The target is a HicA family toxin of a bacterial type II toxin-antitoxin system, and the binder is a nanobody, numbered here sequentially along the chain rather than by an antibody scheme.

Target sequence: MTRLPSPTGEEIIKALSKIGFQPVSQRGSHVKLRHVDGRTTIVPIHKGESIGKGLTAKILRDVDISKEEFLLLLSQ
Starting nanobody sequence: QVQLQESGGGSVQAGGSLTLSCAASGYTNRLTAMGWFRQAPGKENEGVAAISLVLDRPTYADSVKGRFTISRDNAKDTVYLRMNSLKPEDTAIYYCASWWVDTLTSSWYIYWGQGTQVTVSS

The two are predicted to dock like this:
């Protein structure tokens, strides 16, 4: 059973940037990402803190990628 | 720190083709993706195509799928946008962009070119 990781917001943003999500603005701790195909999501960054599994899952739904693809992006 | 220069814009009749190029210079080895965005008169900036420099994988806006192709050369510092079957609706200023994320400093960087005009007449 593959467990969803608990990455930091920065790690999520870097992973998503590898598949073309562009950071476009930041309001407080929240960074907005957009993709050329219109997908968007918002990722909070709090130094030293992992993103919870629920929010991580929501972000993956926003960007429409599988947990398996996400794990691969984190490992690169 | 990174400079982007677009070229290849111009005027063409509907149904025609153009190829845009974007050359990156400076500290380019940290870039994670490059892409094209466009802004038509009276409209918001919209994405066109991007390519991951890490995965070498292109992506496209729905409005250009099947007509536009993004690619890069072997040196990875130049990307191309081949635009076929052009429509008047493709008329816009096309901007090259590139970006990367530094997880150690919690920073992110976006670089933009100056834009190149594409005009498609009916």

Structures and binding effects alike were computed with a model and its score for the interface; nothing was measured.

When Thr103Ser/Ile110Glu was modeled in the starting nanobody, the complex with the target was predicted to be strongly destabilized. Both residues sit in CDR3. In the parent sequence, Thr103 lay against target Glu10 and Lys14, and Ile110 against target Gln22. With both edits in place the model settled on no reliable arrangement, so neither new side chain could be given a contact. The glutamate put a negative charge where a greasy side chain had been, which may have hurt, but the pair was only tested together and the blame can't be divided. The starting sequence remained the parent.

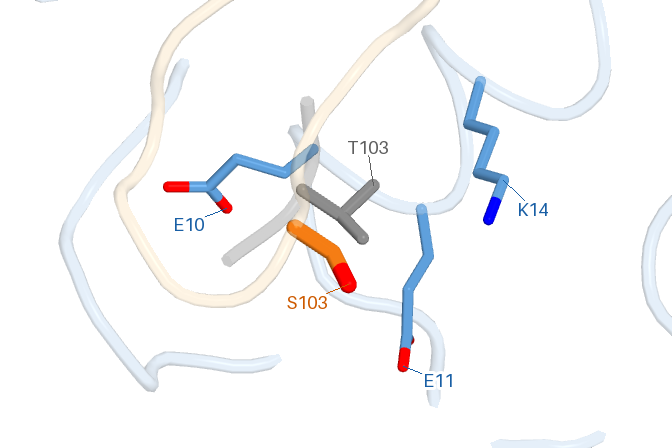
Thr103Ser in the binder, with the old side chain in gray, the new one in orange and target residues Glu10, Glu11 and Lys14 in blue. In every panel, a dashed line is a polar contact in that particular model; some don't hold up in repeat predictions, and the text doesn't count them.

If the binder carried Ser52Asp, its affinity for the target was predicted to fall sharply. Ser52 is in CDR2, where its side chain hydrogen-bonded to the backbone of target Lys18. The model could not place the aspartate variant with any confidence, so that bond could not be counted as kept. Aspartate is bulkier than serine, and a likely reading is that this spot had room for little more than the small hydroxyl. The edit was dropped.

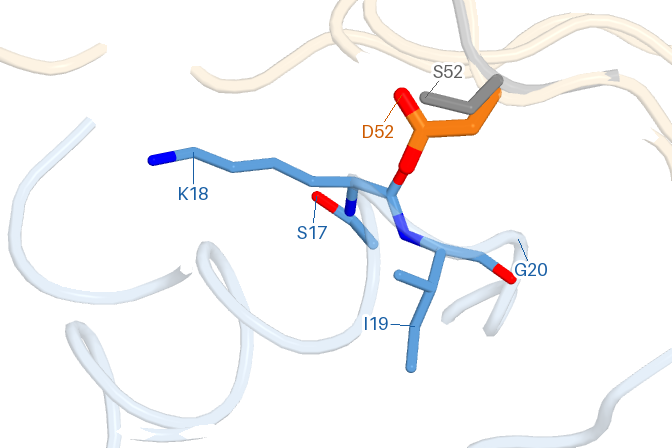
Ser52Asp in the binder, laid onto the earlier design's pose, near target residues Ser17, Lys18, Ile19 and Gly20.

The modeled complex suggested that Trp99Gln, versus the parent sequence, would greatly loosen binding to the target. Trp99, in CDR3, covered target Gly20, Phe21, Gln22 and Pro23 and also hydrogen-bonded to the backbone of Phe21. Glutamine can still form hydrogen bonds, but it has no aromatic ring and far less surface to bury. That loss probably explains why the predicted interface no longer held together in a dependable pose. The parent sequence kept its tryptophan.

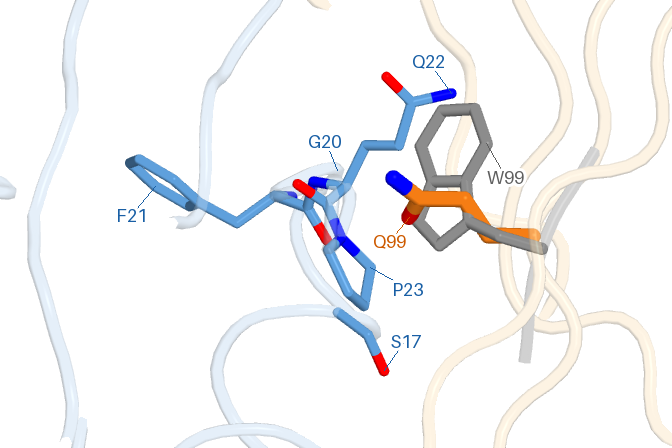
Trp99Gln in the binder, laid onto the earlier design's pose, near target residues Ser17, Gly20, Phe21, Gln22 and Pro23.

When Ser106Tyr/Trp108Met was modeled, the complex with the target was predicted to be strongly destabilized. Both are CDR3 positions. Ser106 had touched target Glu10 and hydrogen-bonded to it, while Trp108 had rested on target Pro23, Val24 and Ser25 and hydrogen-bonded to Gln26. No trustworthy pose came out for the double variant. One edit placed a large ring where a small polar residue had been, and the other removed a large ring; either could have done the damage, and this variant can't say which. Neither was kept.

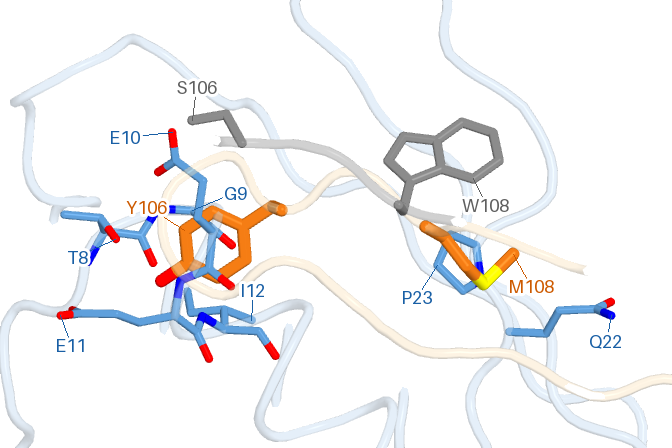
Ser106Tyr and Trp108Met in the binder, laid onto the earlier design's pose, near target residues Thr8, Gly9, Glu10, Glu11, Ile12, Gln22 and Pro23.

If the binder carried Leu55Phe, its affinity for the target was predicted to rise. Leu55, in CDR2, had only grazed target Lys18, Ile19, Leu73 and Gln76. Phenylalanine packed firmly against the same four residues, and elsewhere Thr32 of the binder gained a hydrogen bond to the backbone of target Ser17. The larger nonpolar ring presumably filled space that leucine had left open. This was a clear gain, though not a dramatic one, and the edit was carried forward: from here the parent sequence had Phe55.

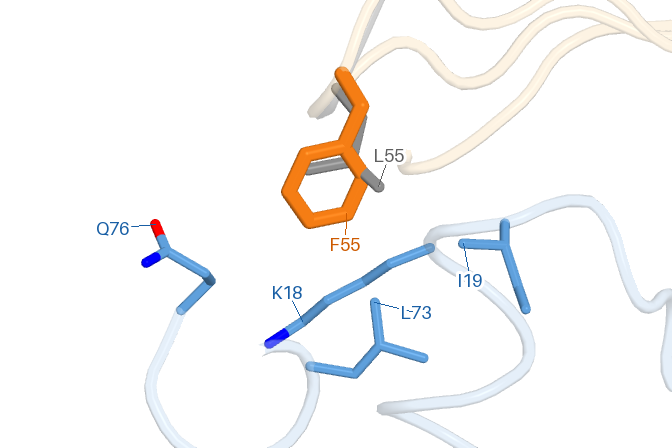
Leu55Phe in the binder, with target residues Lys18, Ile19, Leu73 and Gln76.

The modeled complex suggested that Ser52Glu, versus the parent sequence, would greatly loosen binding to the target. The new parent still relied on the Ser52 side chain for its hydrogen bond to the backbone of target Lys18. Glutamate, longer again than aspartate, also left the model without a pose it could stand behind. The negative charge might have been expected to suit a lysine, yet it brought no predicted benefit; size again looks like the problem. Ser52 stayed.

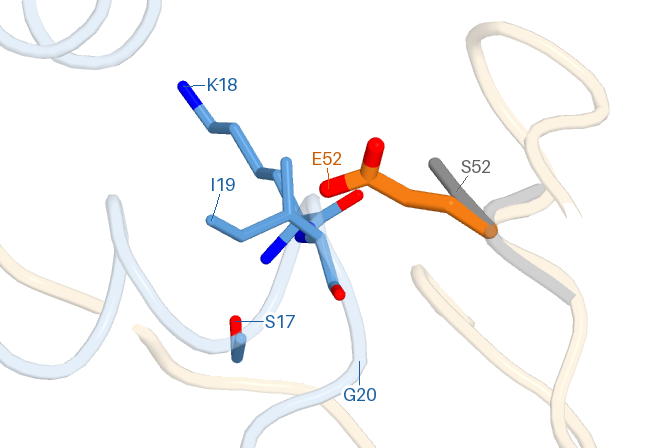
Ser52Glu in the binder, laid onto the earlier design's pose, near target residues Ser17, Lys18, Ile19 and Gly20.

When Ser106His was modeled, the complex with the target was predicted to be destabilized. Here the pose survived. His106 kept both the hydrogen bond to target Glu10 and the packing against it, and added contact with target Lys47. The backbone of binder Asn45 also gained a hydrogen bond to target Arg34. Against that, binder Thr32 lost its hydrogen bond to the backbone of target Ser17 and its packing on Lys18. Those losses may account for the result, but the contacts at position 106 itself don't explain it. The parent sequence was unchanged.

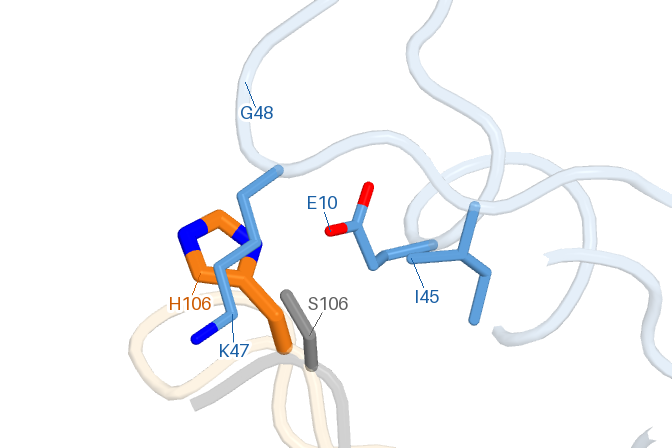
Ser106His in the binder, with target residues Glu10, Ile45, Lys47 and Gly48.

If the binder carried Ala97Ile, its affinity for the target was predicted to fall sharply. Ala97 sits at the start of CDR3 and made only slight contact with target Gln22, so there was little direct interaction to lose. Even so, the variant gave no dependable pose. Isoleucine is much bulker than alanine, and it may have crowded its surroundings, although the contacts don't show this. The alanine was retained.

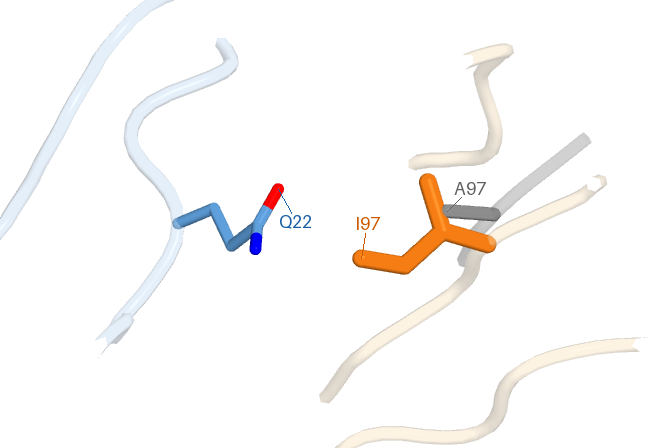
Ala97Ile in the binder, with target residue Gln22.

The modeled complex suggested that Ala33Leu, versus the parent sequence, would greatly loosen binding to the target. Ala33, in CDR1, just brushed target Ser17 and Gly20. With leucine there, the predicted arrangement became unreliable. As both neighbors on the target are small, the likeliest reading is that the space between the chains was too tight for a larger side chain. The edit was not kept.

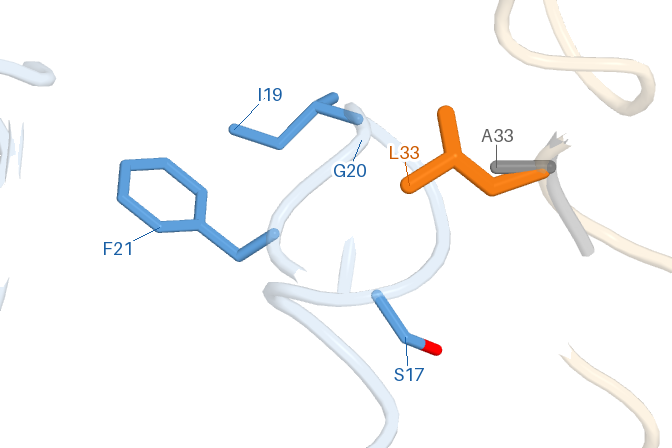
Ala33Leu in the binder, laid onto the earlier design's pose, near target residues Ser17, Ile19, Gly20 and Phe21.

When Trp99Tyr was modeled, the complex with the target was predicted to be strongly destabilized. This was a gentler edit than Trp99Gln, since tyrosine keeps an aromatic ring and can hydrogen-bond. It still gave no reliable pose around target Gly20, Phe21, Gln22 and Pro23. Tyrosine is smaller than tryptophan, so the full surface of the larger side chain was probably needed here, not just aromatic character. Trp99 remained in the parent sequence.

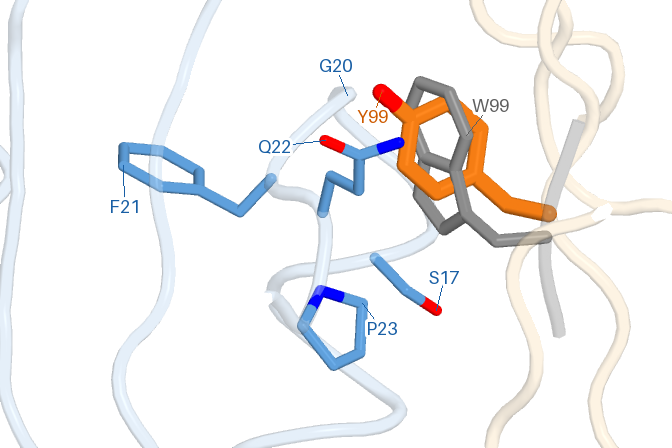
Trp99Tyr in the binder, laid onto the earlier design's pose, near target residues Ser17, Gly20, Phe21, Gln22 and Pro23.

If the binder carried Arg57Tyr, its affinity for the target was predicted to fall. Arg57, in CDR2, formed a salt bridge with target Glu69. Tyrosine carries no positive charge to pair with that glutamate, and in the model it found no lasting contact with the target at all. Losing the charge pair is the simplest explanation. The drop was plain, but smaller than those seen at Ser52 or Trp99, and the arginine was kept.

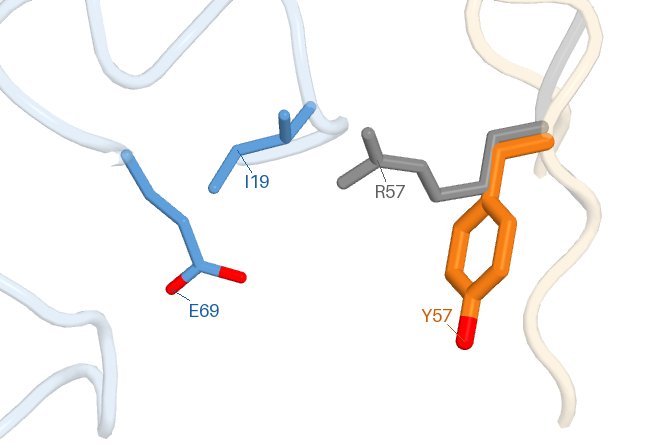
Arg57Tyr in the binder, with target residues Ile19 and Glu69.

The modeled complex suggested that Ser52Asn, versus the parent sequence, would greatly loosen binding to the target. Asparagine is uncharged and can hydrogen-bond, so this variant separated charge from size more cleanly than the two acids had. The pose was again unreliable, and the serine's bond to the backbone of target Lys18 could not be counted on. Negative charge is therefore not needed to explain the failures at this position, whereas extra bulk fits all three. Ser52 stayed.

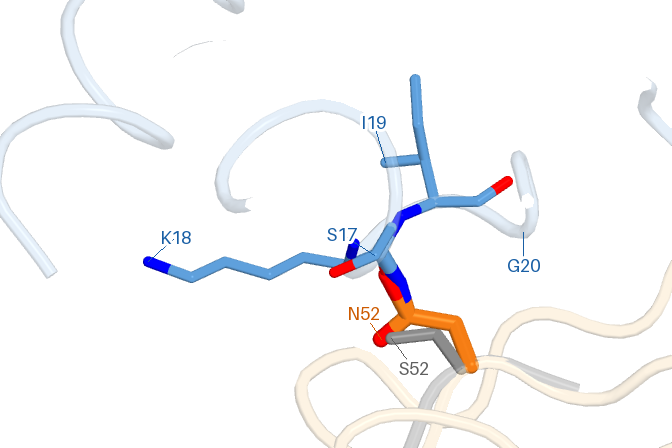
Ser52Asn in the binder, with target residues Ser17, Lys18, Ile19 and Gly20.

When Phe55Ser was modeled, the complex with the target was predicted to be strongly destabilized. This edit replaced the phenylalanine adopted earlier with a small polar residue. Phe55 had packed on target Lys18, Ile19, Leu73 and Gln76; Ser55 held no stable contact with the target. Serine has too little nonpolar surface to cover that patch, which fits both this fall and the earlier rise from leucine to phenylalanine. The parent sequence kept Phe55.

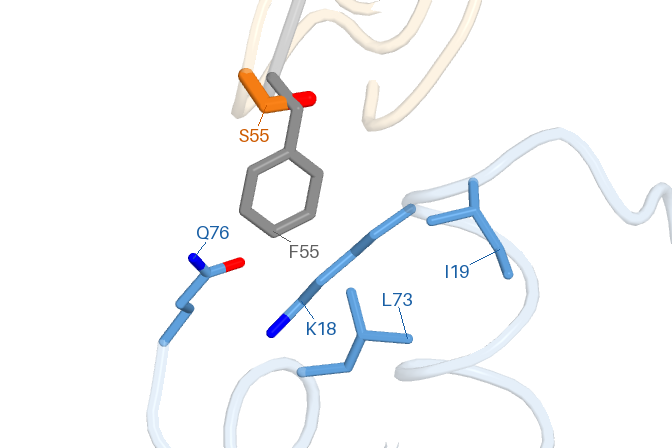
Phe55Ser in the binder, with target residues Lys18, Ile19, Leu73 and Gln76.

If the binder carried Trp108Tyr/Ile110Leu, its affinity for the target was predicted to fall. In the parent sequence, Trp108 now packed on target Pro23, Val24, Ser25 and Val31. Tyr108 kept Pro23 and Val31 and picked up Gln26, but gave up Val24 and Ser25. Leu110 still packed on target Gln22, as Ile110 had, and binder Trp99 gained contact with target Ser17. The smaller ring at 108 may have cost some coverage, but the edits were made together, so that remains a guess. Neither was adopted.

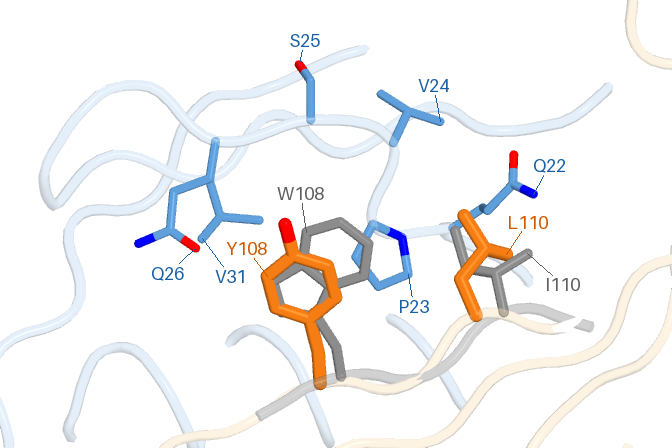
Trp108Tyr and Ile110Leu in the binder, with target residues Gln22, Pro23, Val24, Ser25, Gln26 and Val31.

The modeled complex suggested that Thr32Asp/Trp100Tyr, versus the parent sequence, would tighten binding to the target. In CDR1, Thr32 had hydrogen-bonded to target Ser17 and packed on Ser17 and Lys18. Asp32 kept a hydrogen bond to Ser17 and the packing, and added a salt bridge to target Lys14, a natural partner for its negative charge. In CDR3, Trp100 had held no steady contact, and Tyr100 only skimmed Ser17. Nearby, binder Val101 gained packing on Ser17 and a hydrogen bond from its backbone to Lys14, while binder Phe37 lost its contact with target Gln22. The new salt bridge is the most visible gain, but the two edits weren't tested apart. Both were carried into the parent sequence.

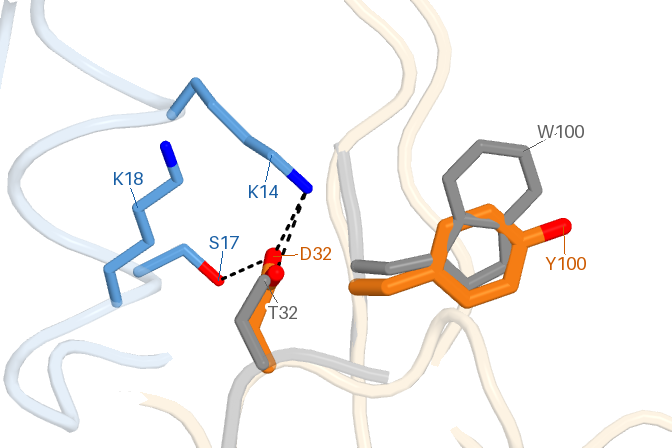
Thr32Asp and Trp100Tyr in the binder, with target residues Lys14, Ser17 and Lys18.

When Thr103Val was modeled, the complex with the target was predicted to be essentially unaffected. Valine is close to threonine in size but lacks the hydroxyl. It kept the packing on target Glu10 and Lys14 and added contact with Glu11, with no predicted benefit to show for it. The hydroxyl of Thr103 apparently contributed little. With nothing gained, the parent sequence kept its threonine.

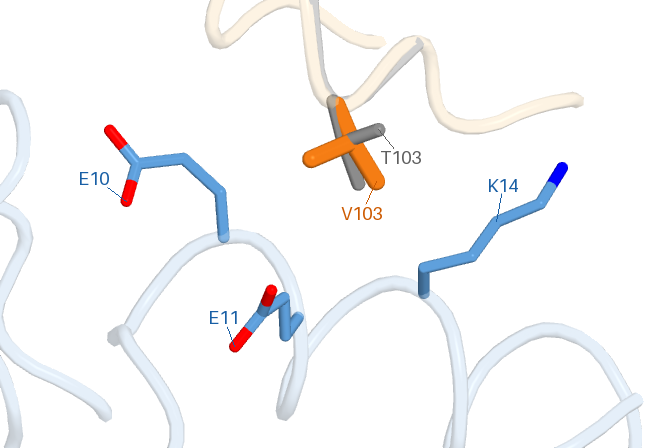
Thr103Val in the binder, with target residues Glu10, Glu11 and Lys14.

The best design was therefore the starting nanobody with Thr32Asp, Leu55Phe and Trp100Tyr, and it was predicted to bind far better than the start.

Final nanobody sequence: QVQLQESGGGSVQAGGSLTLSCAASGYTNRLDAMGWFRQAPGKENEGVAAISLVFDRPTYADSVKGRFTISRDNAKDTVYLRMNSLKPEDTAIYYCASWYVDTLTSSWYIYWGQGTQVTVSS

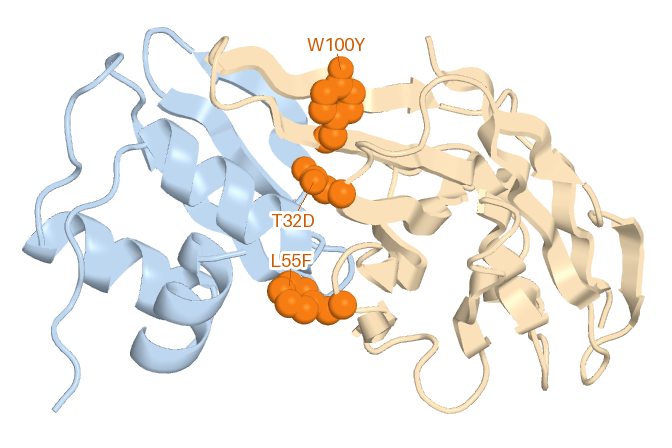
The whole final complex, with the target in pale blue, the binder in pale orange and the side chains that differ from the start as orange spheres.

For this target, the predictions favored a binder with broad nonpolar surface at a few positions and well-matched charges around them. Position 99 needed tryptophan, over target Gly20, Phe21 and Gln22; neither glutamine nor tyrosine could stand in. Position 55 called for a large nonpolar side chain against Lys18, Ile19, Leu73 and Gln76, with phenylalanine better than leucine and serine very poor. Tryptophan at 108 also looked worth keeping, though it was only ever changed alongside another residue.

Charge seemed to help where the target offered an opposite partner: Arg57 facing Glu69, and probably Asp32 facing Lys14, with the caveat that Asp32 arrived together with Tyr100. Position 52 favored serine, small enough to fit and able to bond to the backbone of Lys18. Alanine was likewise favored at 33 and 97, where the one larger residue tried at each did badly. Serine was the better choice at 106, since histidine was worse even with its contacts to Glu10 intact. Position 103 was more forgiving, accepting threonine or valine equally. What to avoid, then, is added bulk at 33, 52 and 97, shrinking the side chains at 55 and 99, and giving up the positive charge at 57. A negative charge at 110 is also a doubtful choice, though it was tried only as part of a pair.